Swapping side chains on a nanobody against Kribbella YcfA

A phenylalanine is the only aromatic residue in an arginine-rich, mostly strand-built site on the putative RNA binding protein YcfA (HicA-like mRNA interferase family) from an unclassified Kribbella. All structures and outcomes here are computed, and no experiment supports them.

Target: MICRLCCLVTRLTLVKAREVIRAIQRAGGTQTRQVGSHRRFRVDYTRPDGSPGIVFTTVPDHGGDIPIGTLASIEKALEPALGKGWLRG

Starting nanobody: QVQLVESGGGLAQAGGSLRLSCAASGRTDSIEAMAWFRQPPGKEREFVAAGTWDGSTTYYADSVKGRFTISRDNAKNTVYLQMNSLKPEDTAVYYCAAADGSASVYPDEYNYWGQGTQVTVSS

Here is the predicted structure of the unmutated complex.
Amino acid sequence: MICRLCCLVTRLTLVKAREVIRAIQRAGGTQTRQVGSHRRFRVDYTRPDGSPGIVFTTVPDHGGDIPIGTLASIEKALEPALGKGWLRG
Amino acid sequence: QVQLVESGGGLAQAGGSLRLSCAASGRTDSIEAMAWFRQPPGKEREFVAAGTWDGSTTYYADSVKGRFTISRDNAKNTVYLQMNSLKPEDTAVYYCAAADGSASVYPDEYNYWGQGTQVTVSS
């Protein structure tokens, strides 16, 4: 409990937008547009039935850490393409 | 909220053409994809065509490939479906749909829906 909680809190409080963007890009995502400090990404994938699908997310790139709720939202938005826990395990 | 209004439906002869329009209004800055679905008489709603808002990707059902073209005018927040070489089996209520988070051939991934416009193709 303490070790897992300590690791999770430490990782979340130190996660920068650059790290999240890098993770998305390594997983096959591409930036589609940027409005100010908000970068929009897409991930193309093949659904289990063989049909095409696309999922989208926005990463706020303000120079600071990404809030825990925003990180969770990014992870959930791309789950259909990248799998459960693709960002943080 | 996003509101979608279809227009351009009506009666056509087999081999003819129609162009459907779907105007989006409200908070349209979140839209990432728009699609057309149709519901033939007595059948379930089926996918027709989809396109990403930036125009980079389009999908078509096999039954309409080469005959239908989806396009958009982002300045007017409008998507179009150009339907050429119409067949009686294209008879259906056509629905416009929009998505802010995902897009596929499945209707449950679309958040916003129009009321539908009837297309009837006679032999």
């Amino acid at each position: 409990m303490i070790c897992r909680l300590c690791c999770l809190v430490t990782r979340l409080t130190l996660v920068k937008a650059r790290e999240v963007i890098r993770a998305i890009q390594r997983a096959g995502g591409t930036q589609t547009r940027q409005v100010g400090s908000h970068r929009r990404f897409r991930v193309d994938y093949t659904r289990p039935d063989g049909s095409p699908g696309i999922v989208f997310t926005t990463v706020p790139d303000h120079g600071g850490d990404i809030p825990i709720g925003t990180l969770a939202s990014i992870e959930k938005a791309l789950e259909p393409a990248l799998g459960k826990g693709w960002l943080r395990g | 909220q996003v509101q979608l209004v279809e227009s351009g439906g009506g009666l056509a002869q087999a081999g003819g053409s129609l162009r459907l329009s779907c105007a989006a209004s409200g908070r349209t800055d979140s839209i990432e994809a728009m699609a057309w679905f149709r519901q033939p008489p007595g059948k379930e709603r089926e996918f027709v065509a989809a396109g990403t808002w930036d125009g980079s990707t389009t999908y078509y059902a096999d039954s309409v490939k080469g005959r239908f073209t989806i396009s958009r005018d982002n300045a007017k927040n409008t998507v179009y479906l150009q339907m050429n070489s119409l067949k009686p089996e294209d008879t259906a209520v056509y629905y416009c749909a929009a998505a802010d988070g995902s897009a596929s051939v499945y209707p449950d991934e679309y958040n916003y829906w129009g009321q539908g416009t009837q297309v009837t193709v006679s032999s």

Numbering runs sequentially along each chain rather than by an antibody scheme. Every swap is in the binder, and each mutant is made from, and compared with, the best design so far.

1. Is histidine in place of Glu109 likely to gain or lose affinity? Prediction: likely to lose a great deal. This CDR3 glutamate forms a salt bridge with target Arg47, and the mutant has no reliable pose. Histidine lacks the negative charge, which probably explains the loss.

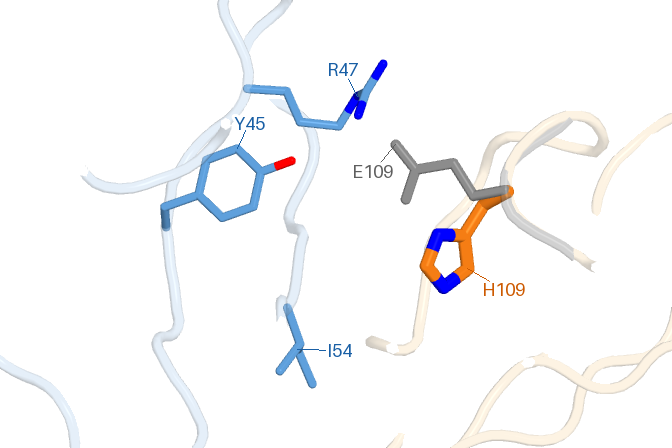
Histidine in place of Glu109, laid onto the earlier pose near target Tyr45, Arg47 and Ile54, with the old side chain gray, the new one orange and target residues blue. The close-ups each come from a single predicted structure, whose polar contacts are dashed; only those that persist from model to model count as bonds in the text.

2. Do threonines in place of Ser102 and Ser104 tend to improve or spoil binding? Prediction: they spoil it badly. These CDR3 serines rest against target Val55 and Arg47 respectively, and the mutant cannot be placed with confidence. The added methyl groups may crowd the loop, though neither swap can be blamed individually.

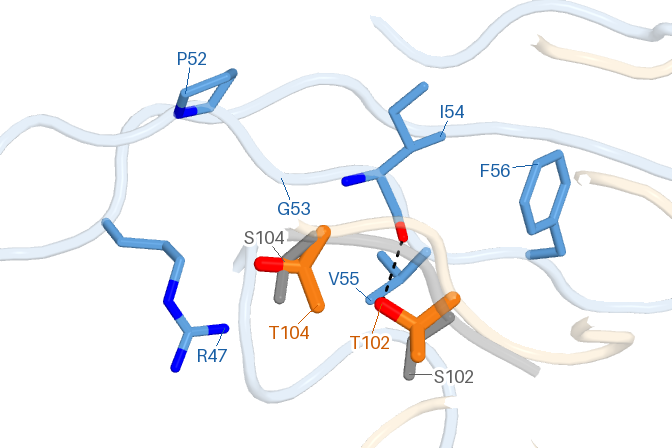
Threonines in place of Ser102 and Ser104, with target Arg47 and Pro52 through Phe56.

3. Is the interaction likely to be reinforced by asparagine in place of Gly101? Prediction: yes, likely reinforced. This CDR3 position keeps its backbone hydrogen bond to the backbone of target Phe56 and adds a hydrogen bond to target Arg40, while binder Ala103 now packs against target Ile54. An amide oxygen is a good acceptor for arginine, a plausible source of the gain. This mutant becomes the best design so far.

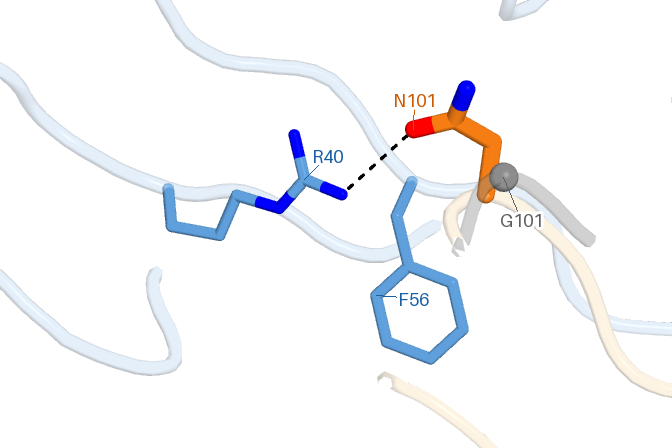
Asparagine in place of Gly101, with target Arg40 and Phe56.

4. How do arginine in place of Thr52 and glutamate in place of Tyr59 affect the bound state? Prediction: it is strongly destabilised. In CDR2, Thr52 grazes target Arg42 and Ile54, and Tyr59 lies against target Pro52 and Ile54. No convincing pose remains. Either repulsion from Arg42 or trading a ring for a charge on a nonpolar patch could be responsible.

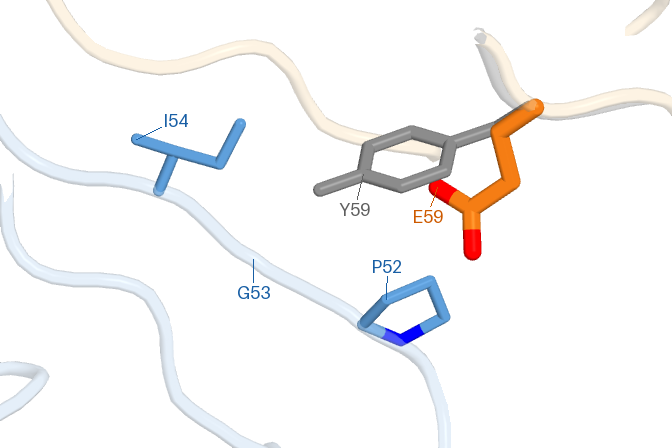
Glutamate in place of Tyr59, laid onto the earlier pose near target Pro52, Gly53 and Ile54.

5. Suppose threonine stands in place of Asp29 and asparagine in place of Asp100. Is this a poorer binder? Prediction: no, about as good as before. CDR1 position 29 gives up a faint contact with target Arg33, while CDR3 position 100 keeps its backbone hydrogen bond to target Arg40. Neither charge appears necessary, and the best design so far stands.

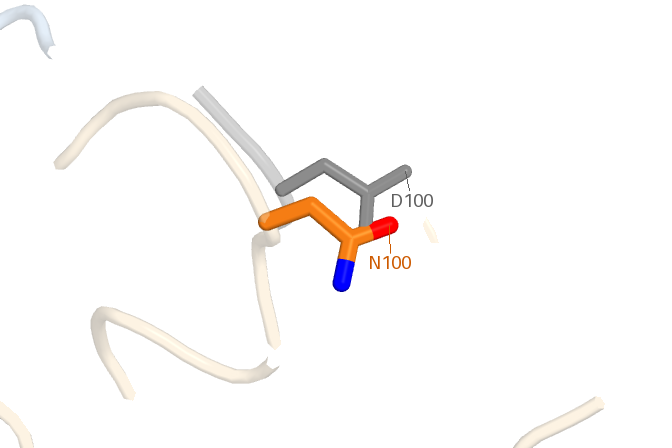
Asparagine in place of Asp100, with no target residue close enough to draw.

6. Should aspartate in place of Ser104 go into affinity maturation? Prediction: no, it seems to undermine binding severely. The serine now only brushes target Arg47, Pro52 and Gly53, yet the mutant has no dependable pose. Despite the nearby arginine, there may be too little room for a larger, charged group.

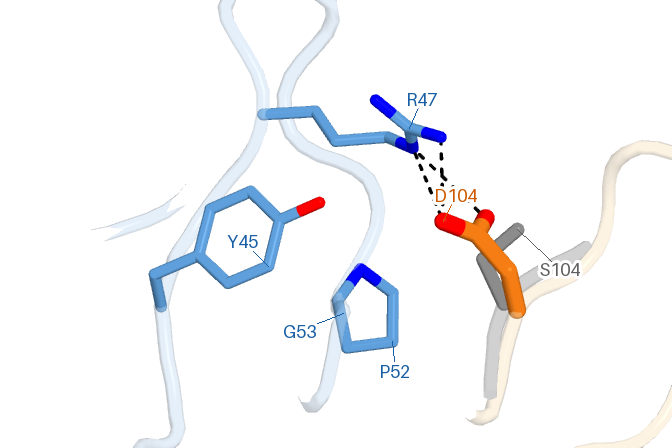
Aspartate in place of Ser104, with target Tyr45, Arg47, Pro52 and Gly53.

7. Is affinity likely to rise or fall with aspartate in place of Val105? Prediction: likely to fall sharply. This CDR3 valine lightly touches target Ser51 and Pro52, and the mutant's placement is uncertain. Such slight contacts explain little, though a carboxylate may be costly to shield from water here.

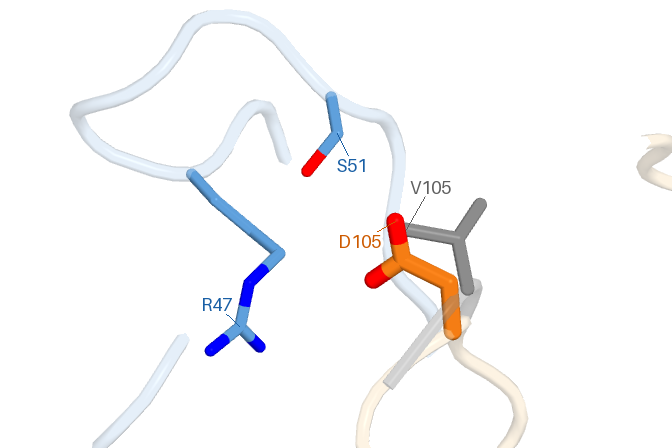
Aspartate in place of Val105, with target Arg47 and Ser51.

8. Does phenylalanine in place of Tyr106 tend to help or harm binding? Prediction: it tends to harm it. The CDR3 tyrosine packs against target Arg47 and hydrogen-bonds to target Asp49. Phenylalanine packs against both but cannot make that bond, so the hydroxyl probably matters.

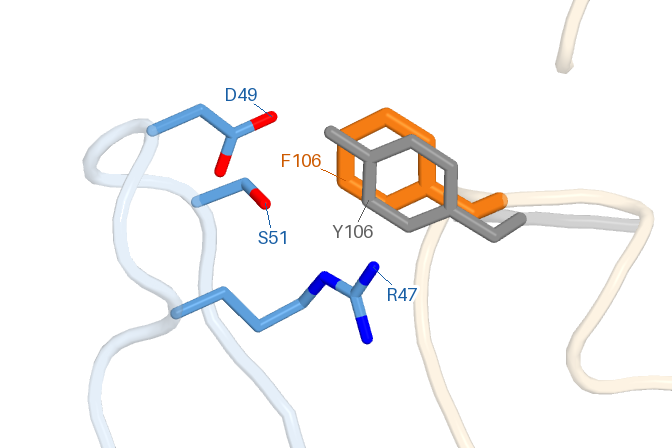
Phenylalanine in place of Tyr106, with target Arg47, Asp49 and Ser51.

9. Is tyrosine in place of Ser56 likely to strengthen the interaction? Prediction: no, likely to weaken it. The CDR2 serine hydrogen-bonds to target Arg42, which tyrosine hardly reaches. Binder Asp54 gains a salt bridge to that arginine, apparently without compensating. The long ring probably carries the hydroxyl out of position.

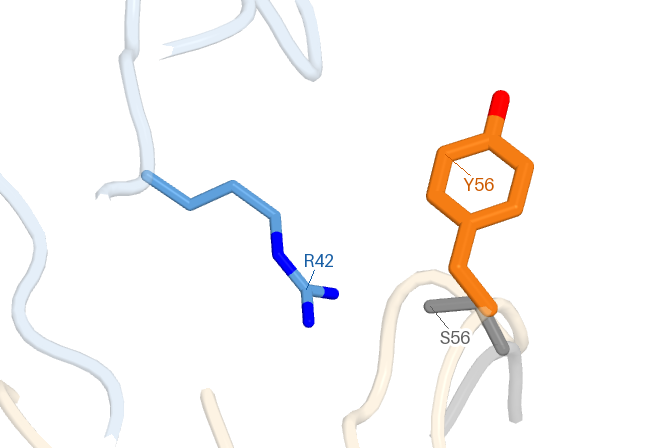
Tyrosine in place of Ser56, with target Arg42.

10. What do tyrosine in place of Ser102 and phenylalanine in place of Tyr106 do to the bound state? Prediction: it is greatly destabilised. Position 102 trades light contacts with target Ile54, Val55 and Phe56 for packing on Val55, and binder Asp29 gains a backbone hydrogen bond to target Arg33. Position 106 stays on target Arg47 but loses its bond to Asp49. Phe106 alone costs less, so the bulk of Tyr102 probably adds to the damage.

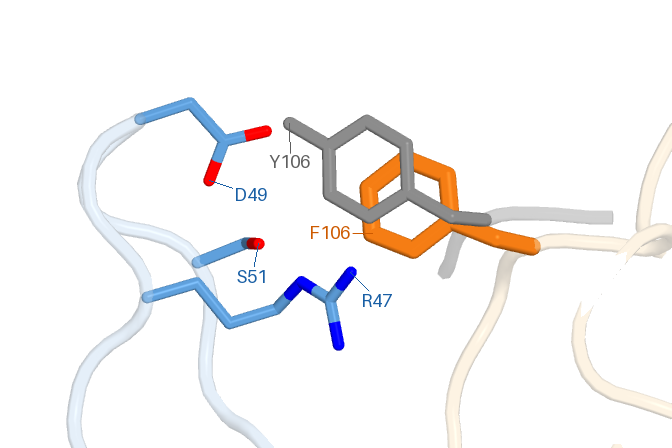
Phenylalanine in place of Tyr106, with target Arg47, Asp49 and Ser51.

11. With phenylalanine in place of Tyr59 and tryptophan in place of Ala103, would the nanobody bind more poorly? Prediction: no, better. Phe59 keeps target Pro52 but lets go of Ile54. In CDR3, Trp103 retains the backbone bond to target Ile54 and extends its packing from that residue to Pro52 and Gly53. Covering this nonpolar patch may help, though the pair does not separate the two effects. Both swaps enter the best design so far.

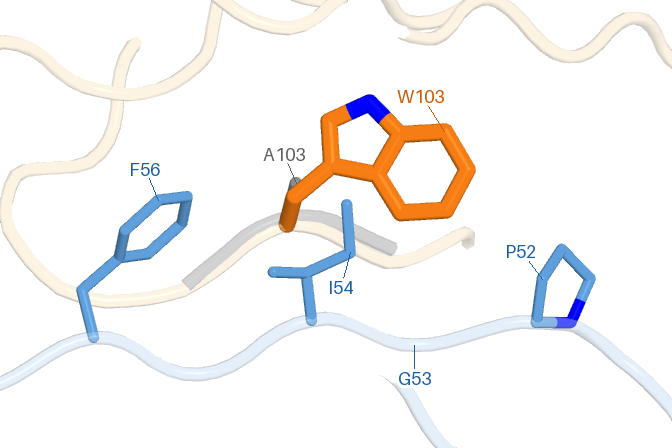
Tryptophan in place of Ala103, with target Pro52, Gly53, Ile54 and Phe56.

12. Is phenylalanine in place of Trp103 worth taking into affinity maturation? Prediction: yes, it seems to boost binding. The smaller ring leaves target Gly53 but keeps the packing on Pro52 and Ile54, and the backbone bond survives. The contacts do not explain the gain; perhaps phenylalanine fits with less strain. This mutant is now the best design so far.

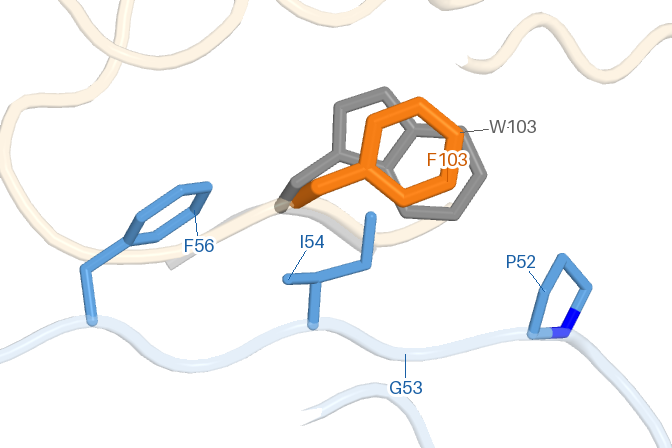
Phenylalanine in place of Trp103, with target Pro52, Gly53, Ile54 and Phe56.

13. Does tyrosine in place of Phe59 gain or lose affinity? Prediction: likely neither. The restored tyrosine packs against target Ser51 as well as Pro52. Either ring seems to serve, which suggests that position 103 drives the gain in mutant 11. Phe59 stays.

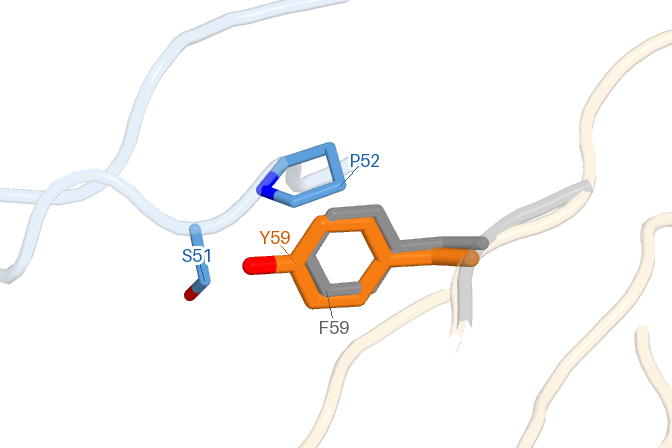
Tyrosine in place of Phe59, with target Ser51 and Pro52.

14. Does arginine in place of Ser104 tend to improve or spoil binding? Prediction: it spoils it severely. The serine skims target Arg47 and Pro52, and the mutant finds no credible pose. Repulsion from Arg47 is possible, but aspartate fares badly too, so limited room is the simpler inference.

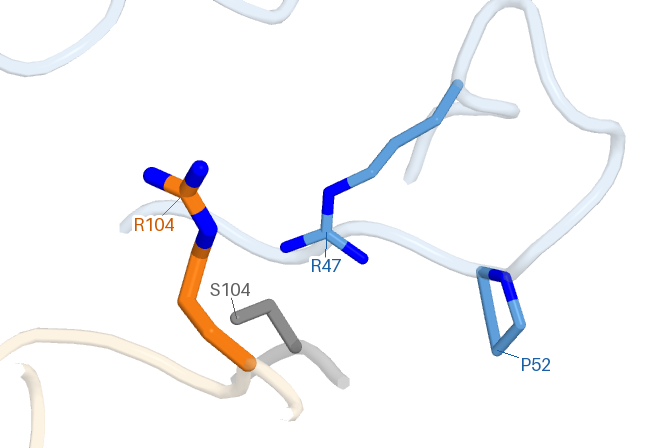
Arginine in place of Ser104, with target Arg47 and Pro52.

15. Are aspartate in place of Thr52 and isoleucine in place of Asp100 likely to reinforce the interaction? Prediction: no, likely to undermine it heavily. Thr52 sits at the fringe of target Arg42 and Ile54, and the backbone of Asp100 bonds to target Arg40. The mutant cannot be positioned reliably. A charge beside Ile54 or a branched side chain distorting CDR3 could each be the cause.

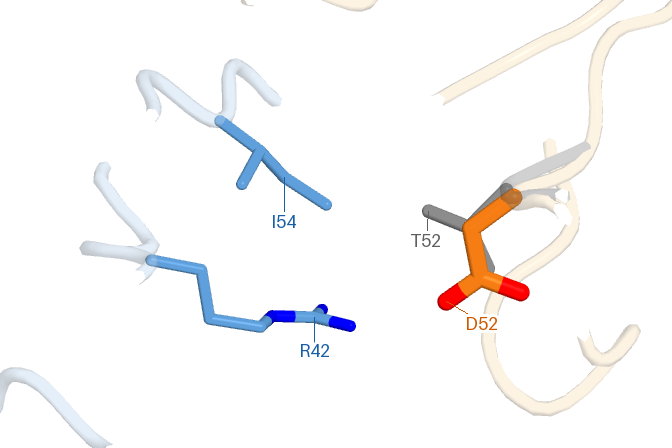
Aspartate in place of Thr52, laid onto the earlier pose near target Arg42 and Ile54.

16. How does glycine in place of Asp29 affect the bound state? Prediction: it is essentially unaltered. Both residues make only glancing contact with target Arg33, so this side chain seems to contribute little. Asp29 stays.

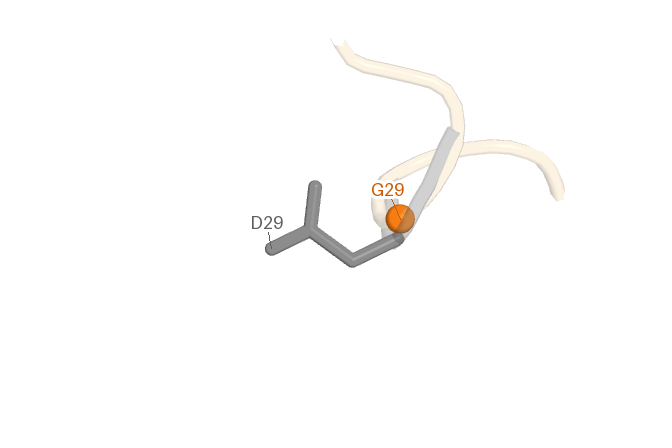
Glycine in place of Asp29, with no target residue close enough to draw.

17. Suppose serine stands in place of Asp54. Does the binder become poorer? Prediction: no, about as good as before. This CDR2 position only grazes target Arg42 either way, so its charge is probably dispensable. Asp54 stays.

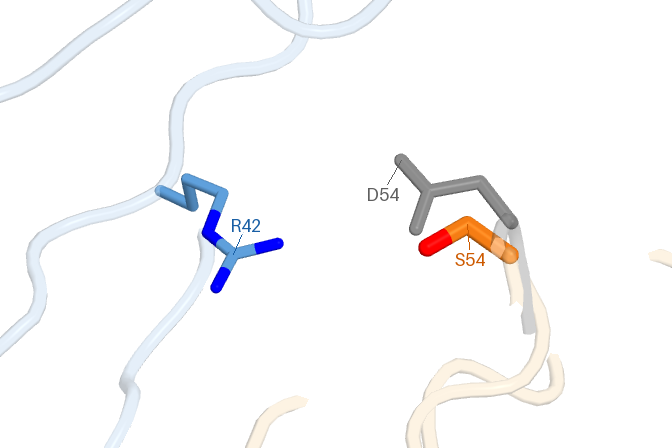
Serine in place of Asp54, with target Arg42.

18. Should threonine in place of Ser56 go into affinity maturation? Prediction: optional, as binding seems unaffected. Threonine keeps the hydrogen bond to target Arg42, presumably because its hydroxyl, unlike tyrosine's, has the same reach as serine's. Ser56 stays.

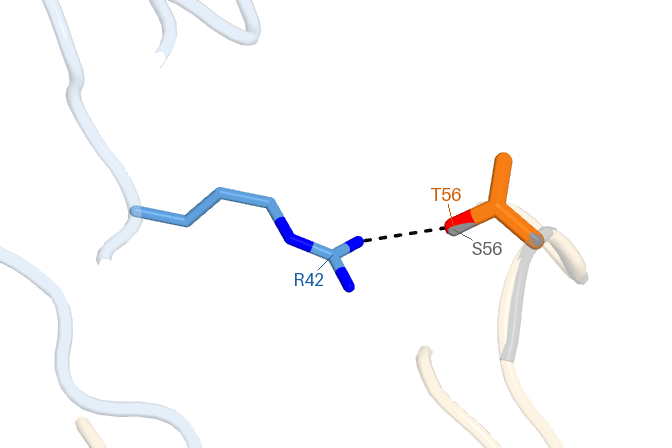
Threonine in place of Ser56, with target Arg42.

The overall best is mutant 12, with phenylalanine in place of Tyr59, asparagine in place of Gly101 and phenylalanine in place of Ala103. It is predicted to bind far better than the starting design, and its modelled interface is moderately confident.

Final nanobody: QVQLVESGGGLAQAGGSLRLSCAASGRTDSIEAMAWFRQPPGKEREFVAAGTWDGSTTFYADSVKGRFTISRDNAKNTVYLQMNSLKPEDTAVYYCAAADNSFSVYPDEYNYWGQGTQVTVSS

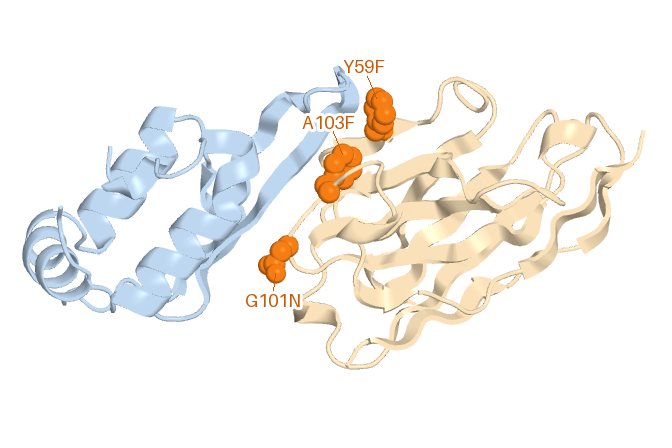
The final complex, with the target pale blue, the binder pale orange and the side chains that differ from the start as orange spheres.

For this target, the predictions favor a CDR3 whose backbone pairs with target Ile54 and Phe56 through binder positions 103 and 101. They favor asparagine at 101 to reach target Arg40, an aromatic ring at 103 (phenylalanine over tryptophan) on target Pro52 and Ile54, and phenylalanine or tyrosine at 59 on Pro52.

Around that core, they favor binder Glu109 opposite target Arg47, Tyr106 with its hydroxyl on target Asp49, and serine or threonine at 56 beside target Arg42. Binder Thr57 also bonds to Arg42, and binder Glu32 bridges target Arg33 and Arg40 while packing on Phe56, though neither is tested by a swap. Binder positions 29 and 54 appear tolerant.

The predictions argue against enlarging binder Ser104, putting aspartate at 105 or putting a bulky ring at 56. Bulk at 102 and charge at 52 are also suspect, although they are only tried alongside other swaps. Even among so many arginines, added negative charge brings no predicted gain in any mutant that tries it.